The surface this binder covers on its target, a ribosomal protein S18 acetylase RimI-like enzyme from Bacillales, consists mainly of the N-terminal β-strand and a neighbouring patch of helices with charged side chains.

Target sequence: MLYIKELQEEDTKEAGRFLLATMEEAFPHPLSETARLDALYMNERLVQPQRTAVFGAYIDGEAAGTIAVRPYDDRIASIEGRYELKETCEIIKCYVDPAMRKKGIGTALLRELLHFCRQNDYHMLYLHTQLFLEGGLSFWKKQGFSVVAEENDEWETVHMEGKLATIEQVVQKTETNAAGN

Starting minibinder, 65 residues: MRREDRDRAAEEIREFVRRNPTFHSGDYFVVDGNYYRAHRDDDDDRARLTVEDEDGDESEVDFTL

Predicted complex (target, then binder):
């Protein structure tokens, strides 16, 4: 049984340890200071701010994945001014335990994030991923996200977007037709 | 969703919630590829768990100690 919840203060130490360990294994470079602080101070940075949340996935009581959402802040020069800030969120910290992939965990986390987005008046979803993250780009494309820009930098950064209504339709349709992938 | 499948999922979710004090009403479950929300309603004398499927249909189960 897969259990998905919005994380509260009492959940953030365990989930933070999971997130930190998972990011350290996934990245070929040392983590940024921001990435470390988001994991170590998850409650203050990702749970307590307004219109912001972290969702955790659990199998047999063990942390198996995370996803987070926050207001988009238009900090990225290559796409500056593209989005209406009041209706745009950023998806961050989407990581699934490599040993538990292909069990629908990422989709289940995204589904709960979409529900939060609807309740918080987000209509546009922004994210970035890196091409070296195994399976990341293909996962987001399958959910209905589209590539907006590529930085062609040493981080192999790809910017992606999706309208909430489009992503909801794709995710709902996929889940009603698929058993476990 | 079929009532029998939802009722079976509700029993499994009840047993999970009984042993997991971090559960909150509205939390989400995947059982046999199907999605459910669970809501706990406590009265003075008893607790109940309402389990809602994707169609909005509900099953209700009582807690026992």
């Amino acid at each position: 049984m897969l259990y998905i919840k919005e994380l509260q203060e009492e959940d953030t130490k365990e989930a933070g340890r999971f997130l930190l360990a998972t990011m350290e294994e996934a990245f070929p470079h040392p983590l940024s200071e921001t990435a470390r602080l988001d994991a170590l101070y998850m409650n203050e940075r990702l749970v307590q701010p307004q219109r912001t949340a972290v969702f955790g996935a659990y199998i047999d009581g063990e942390a198996a994945g995370t996803i987070a959402v926050r207001p988009y802040d238009d900090r990225i020069a290559s796409i500056e001014g593209r989005y209406e800030l009041k209706e745009t969120c950023e998806i961050i910290k989407c990581y699934v335990d490599p040993a538990m992939r292909k069990k629908g965990i990422g989709t289940a986390l995204l589904r709960e994030l979409l529900h939060f987005c609807r309740q918080n008046d987000y209509h546009m979803l922004y994210l970035h991923t890196q091409l070296f993250l195994e399976g990341g780009l293909s996962f987001w494309k399958k959910q209905g996200f589209s590539v907006v820009a590529e930085e062609n930098d040493e981080w192999e950064t790809v910017h992606m977007e999706g309208k909430l209504a489009t992503i909801e339709q794709v995710v709902q349709k996929t889940e009603t037709n698929a058993a476990g992938n | 969703m079929r009532r029998e499948d939802r009722d079976r999922a509700a029993e499994e979710i009840r047993e999970f919630v009984r042993r997991n004090p971090t559960f909150h009403s509205g939390d989400y479950f995947v059982v046999d590829g199907n999605y459910y929300r669970a809501h706990r309603d406590d009265d003075d004398d008893r607790a109940r768990l309402t389990v809602e499927d994707e169609d909005g249909d509900e099953s209700e189960v009582d807690f026992t100690l």

The binder's first strand pairs with the target's through backbone hydrogen bonds, from Y28 to target I4 and from V30 to target L2. Binder F16 and F29 cover target M1 and Y3, while binder Y35, R37 and E54 face the helices. Every structure and effect here comes from a computer prediction of the interface, with nothing measured. Mutations are always in the binder, and each trial is compared with the current lead, initially the starting design.

If the binder is given Y35→H/R37→N, it is predicted to bind the target worse. Both sit on the second strand, where Y35 lies against target A108 and R111 and hydrogen-bonds to target E175, and R37 forms a salt bridge with target E112. The shorter replacements may not reach those partners, though the variant cannot be placed reliably enough to tell.

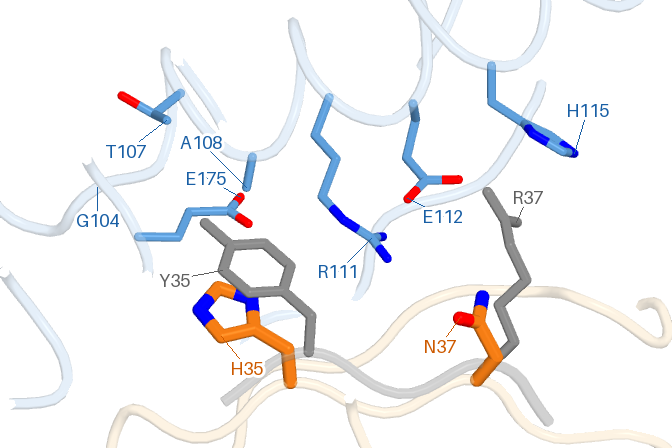
Y35→H/R37→N near target A108, R111, E112 and E175, with old side chains gray, new ones orange and target residues blue. Dashes in these pictures mark polar contacts in a single prediction; the text follows the consensus of the predictions, so the two can differ.

Now, when it comes to I13→L/E54→F, predicted binding gets much worse. I13, in the first helix, only grazes target M1, while loop residue E54 pairs with target R111. The variant has no dependable binding position. Phenylalanine cannot keep the salt bridge, but the helix mutation could also contribute.

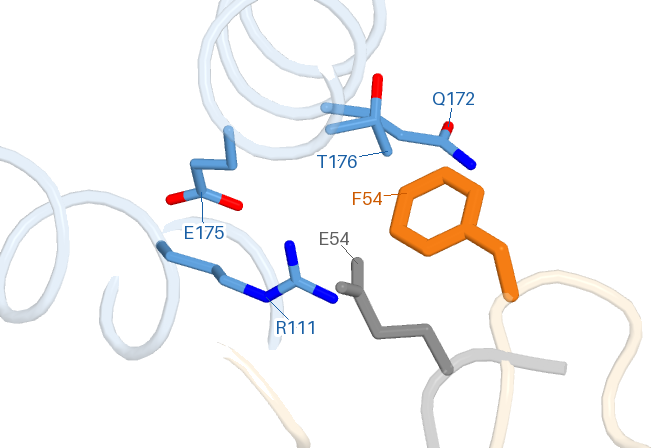
E54→F laid onto the earlier design's pose, near target R111, Q172 and E175.

The F16→I/Y35→L variant's predicted grip is far looser than before. This trial removes the first-helix ring covering target M1 and Y3, along with the tyrosine that bonds to target E175. No convincing complex emerges, perhaps because branched aliphatic side chains offer neither flat packing faces nor a hydroxyl.

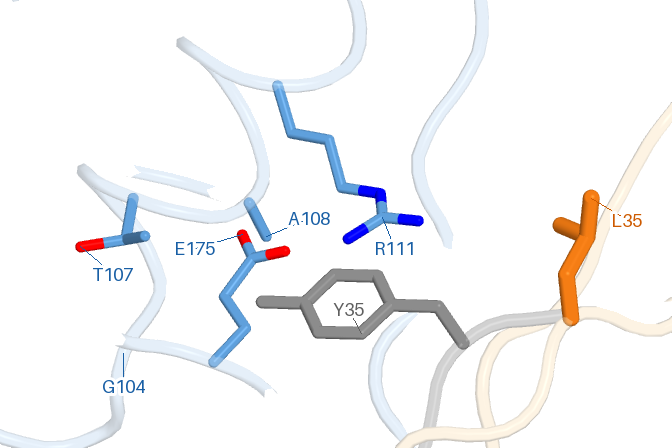
Y35→L laid onto the earlier design's pose, near target A108, R111 and E175.

For F16→N/F29→W, the prediction is weakened binding relative to the current lead. Both phenylalanines rest on target M1 and Y3, and where their replacements sit is uncertain. Asparagine may be too small and polar for that patch, or tryptophan too bulky.

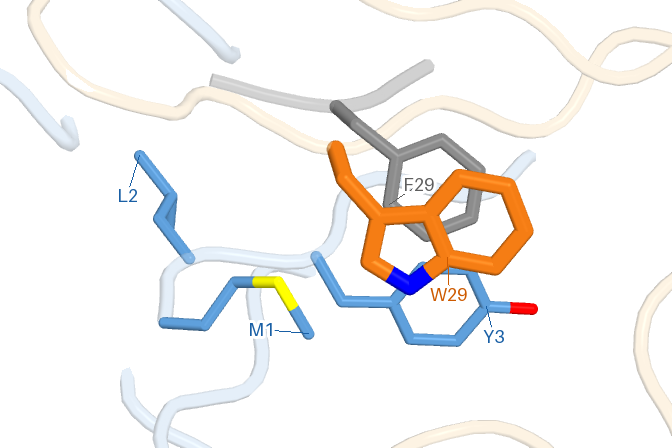
F29→W beside target M1, L2 and Y3.

Give the binder R37→V alone and it is expected to bind worse. Valine generally suits a β-strand, but it has neither the reach nor the charge to pair with target E112. The missing salt bridge is a reasonable explanation, although the new contacts are unresolved.

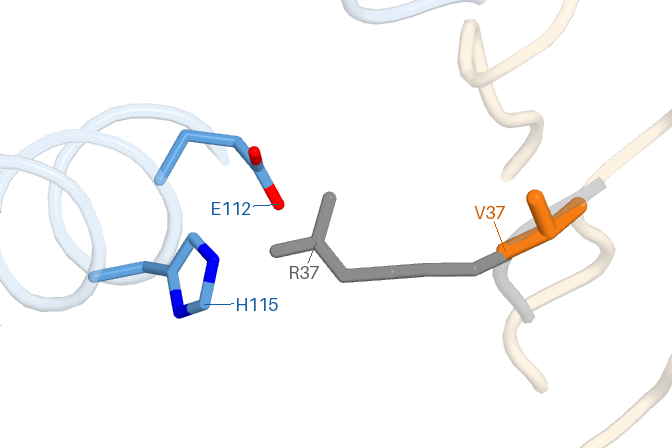
R37→V near target E112 and H115.

With F16→H/D27→S, modelled binding gets much worse. D27, on the first strand, hydrogen-bonds to target Y3 and leans on target K5. Serine is shorter and uncharged, while histidine brings polarity to the patch on target M1 and Y3. Either could explain why this variant finds no clear placement.

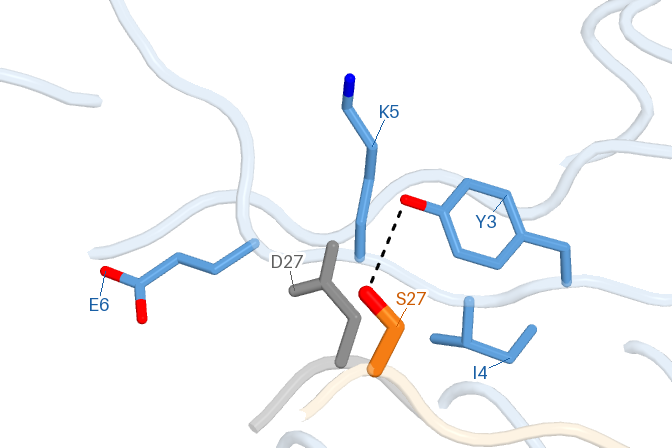
D27→S beside target Y3 and K5.

The R37→L variant's computed grip is far looser than the current lead's. Leucine also gives up the charge pair with target E112, and the complex is again uncertain. The contacts do not explain why it fares worse than valine.

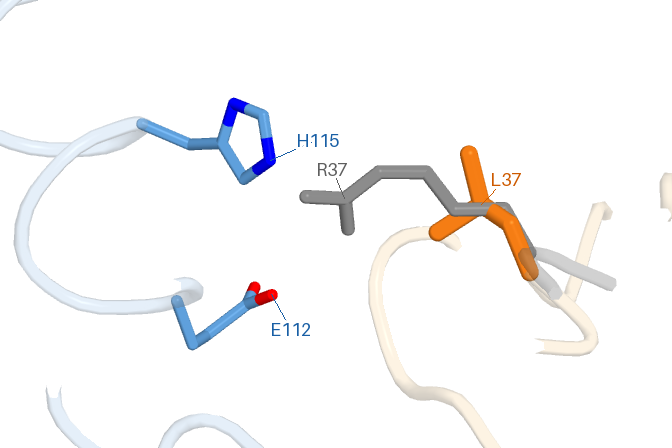
R37→L near target E112 and H115.

For F23→Y/R37→Y, the prediction is greatly weakened binding. Loop residue F23 only brushes target Y3, whereas R37 supplies the salt bridge to target E112. Losing that charge fits the earlier substitutions, but with two mutations and no trustworthy complex, F23→Y cannot be cleared.

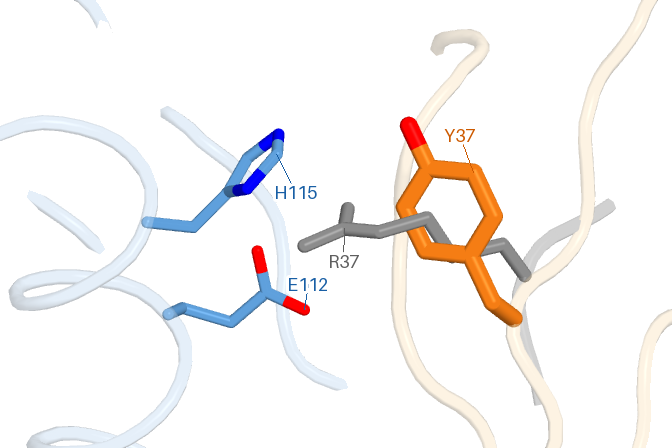
R37→Y near target E112 and H115.

If the binder is given Y28→V, it is predicted to bind far better. Tyrosine lies against target I4 and R111 and hydrogen-bonds to the latter. Valine keeps the backbone bond to target I4 and touches target E112 instead. Elsewhere, binder I13, F16 and H24 gain contacts with target M1, D60 and Q8 respectively, while D27 lets go of target Y3 and V31 of target M1. A compact, strand-favoring side chain may let the two proteins settle together more comfortably. This becomes the current lead.

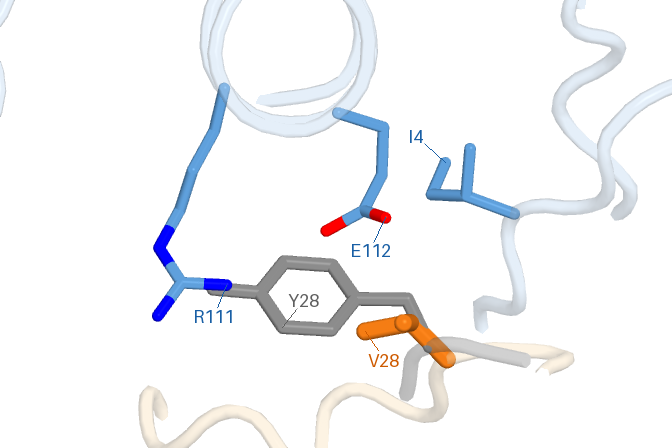
Y28→V among target I4, R111 and E112.

When it comes to V28→F/V30→P, expected binding gets much worse. These positions make the backbone bonds to target I4 and L2, and the variant cannot be positioned with confidence. Proline lacks an amide hydrogen and probably disrupts strand pairing, while phenylalanine brings back bulk at 28.

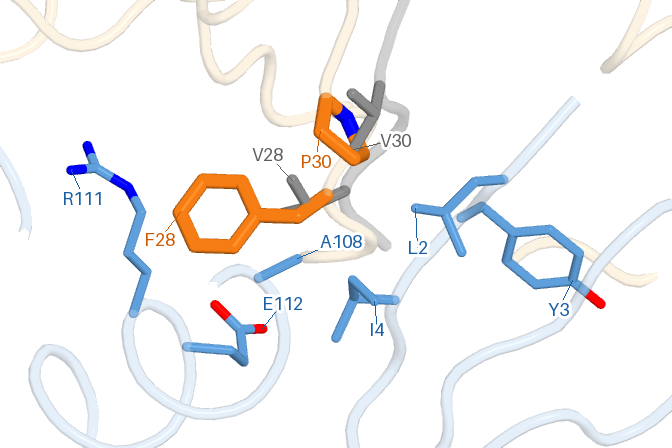
V28→F/V30→P near target L2, I4, R111 and E112.

The V28→W variant's predicted grip is far looser than before. Tryptophan keeps the backbone bond to target I4 and even adds a hydrogen bond to target E112. However, the binder I13, F16 and H24 contacts that came with valine disappear, and others form at target Y3 and K5. A large ring here seems to shift the binder into a less favorable fit.

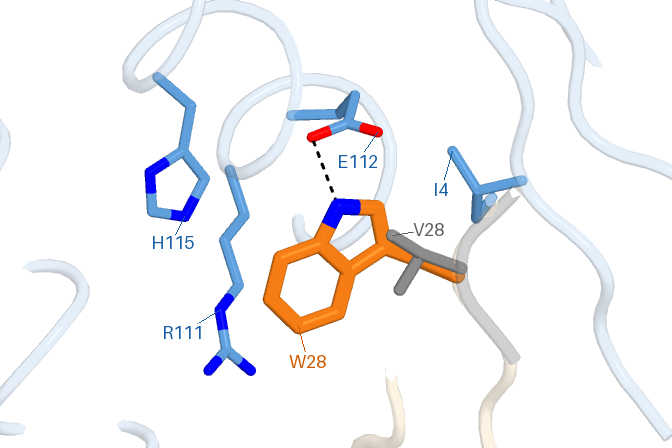
V28→W among target I4, R111, E112 and H115.

For T22→S/H24→R, the prediction is improved binding relative to the current lead. In this loop, H24 touches target Q8 and hydrogen-bonds to target E10. Arginine keeps the Q8 contact, forms salt bridges with target E10 and D11, and bonds to the backbone of target E6, despite approaching the positive target K5. Serine loses threonine's backbone hydrogen bond to that lysine. Meanwhile, binder D27 regains target Y3, F16 leaves target D60, and binder E52 replaces E54 as the partner of target R111. Arginine's reach into the acidic patch plausibly helps, though it is not tested alone. Both mutations carry forward.

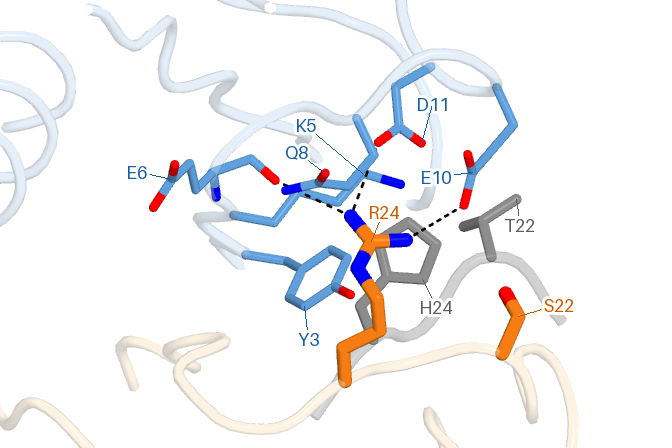
T22→S/H24→R near target K5, E6, Q8, E10 and D11.

Give this lead A10→L/E54→D and it is expected to bind better. E54 by now only skims target Q172, whereas aspartate takes the salt bridge with target R111 back from binder E52, despite lying near the negative target E175. Binder E12 also gains a bond to the backbone of target M1. Helix position 10 makes no lasting target contact either way, but leucine could act within the binder, so the credit stays undivided. Both mutations join the current lead.

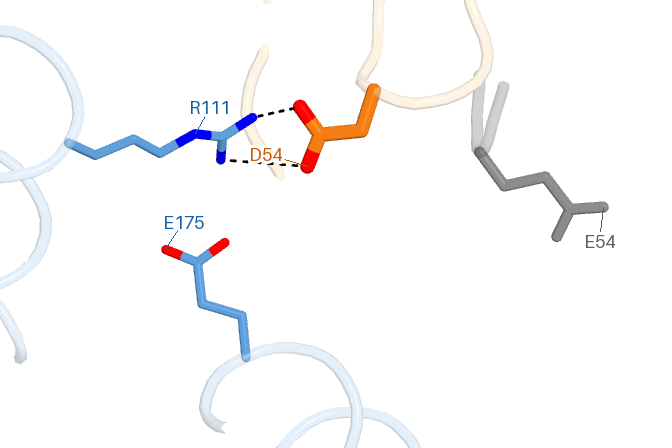
E54→D near target R111 and E175, with the old binder laid onto the new pose.

With V28→A/R37→Q, computed binding gets much worse. Alanine preserves the backbone bond to target I4, but glutamine trades the salt bridge for glancing contact with target E112 and H115. Binder Y35 also shifts from target A108 toward E112. The lost charge is a likely cause, and alanine's weaker strand preference may add to it.

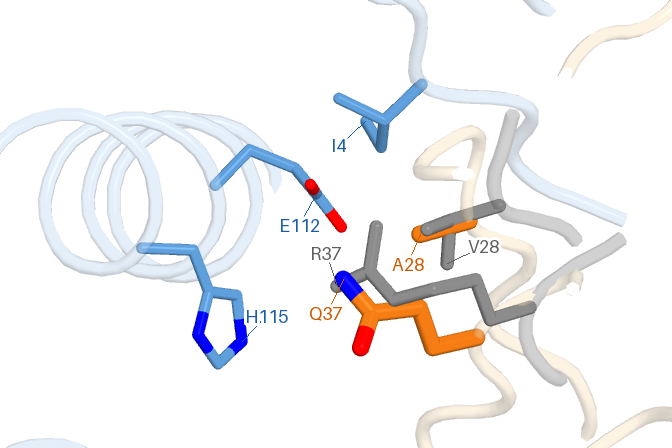
V28→A/R37→Q near target I4, E112 and H115.

The R2→S/E58→R variant's predicted grip is about the same as before. Position 2, in the opening loop, and position 58, on the fourth strand, have no persistent target contact before or after, which probably explains the indifference. Neither mutation is kept.

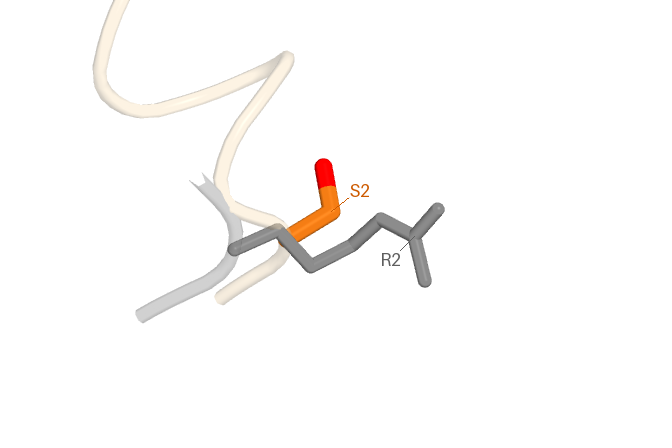
R2→S, with no target residue close enough to be drawn.

For D27→R/V30→H, the prediction is greatly weakened binding. D27 bonds to target Y3 beside target K5, where arginine could meet repulsion. V30 rests on target L2, a hydrophobic neighbour that may suit histidine poorly. With no reliable complex, the two effects cannot be separated.

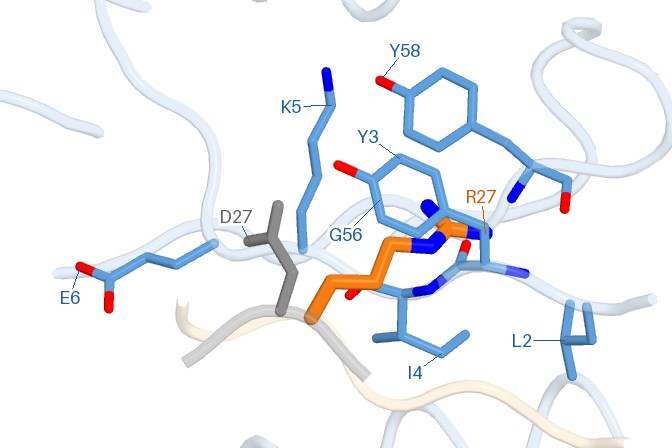
D27→R laid onto the earlier design's pose, near target Y3, K5 and E6.

The best design overall carries A10→L/T22→S/H24→R/Y28→V/E54→D. It is predicted to bind far better than the start, with a confidently modelled interface.

Final sequence: MRREDRDRALEEIREFVRRNPSFRSGDVFVVDGNYYRAHRDDDDDRARLTVEDDDGDESEVDFTL

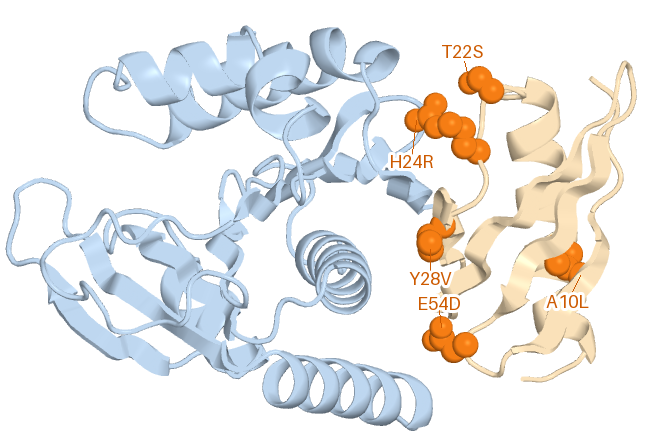
The final complex, with the target pale blue, the binder pale orange and side chains that differ from the start as orange spheres.

The predictions favor a binder strand paired with target L2 and I4, with compact valines at 28 and 30. Around it, they favor phenylalanines at 16 and 29 over target M1 and Y3, aspartate at 27 beside target Y3 and K5, and tyrosine at 35 against the helices. Charges do best when matched: arginine at 37 for target E112, arginine at 24 for target E10 and D11, and aspartate at 54 for target R111. Only positions 28 and 37 are tested by single mutations, so the other preferences are more tentative. The predictions argue against large rings at 28, uncharged replacements at 37 and, less certainly, proline in the pairing strand or polar residues at 16.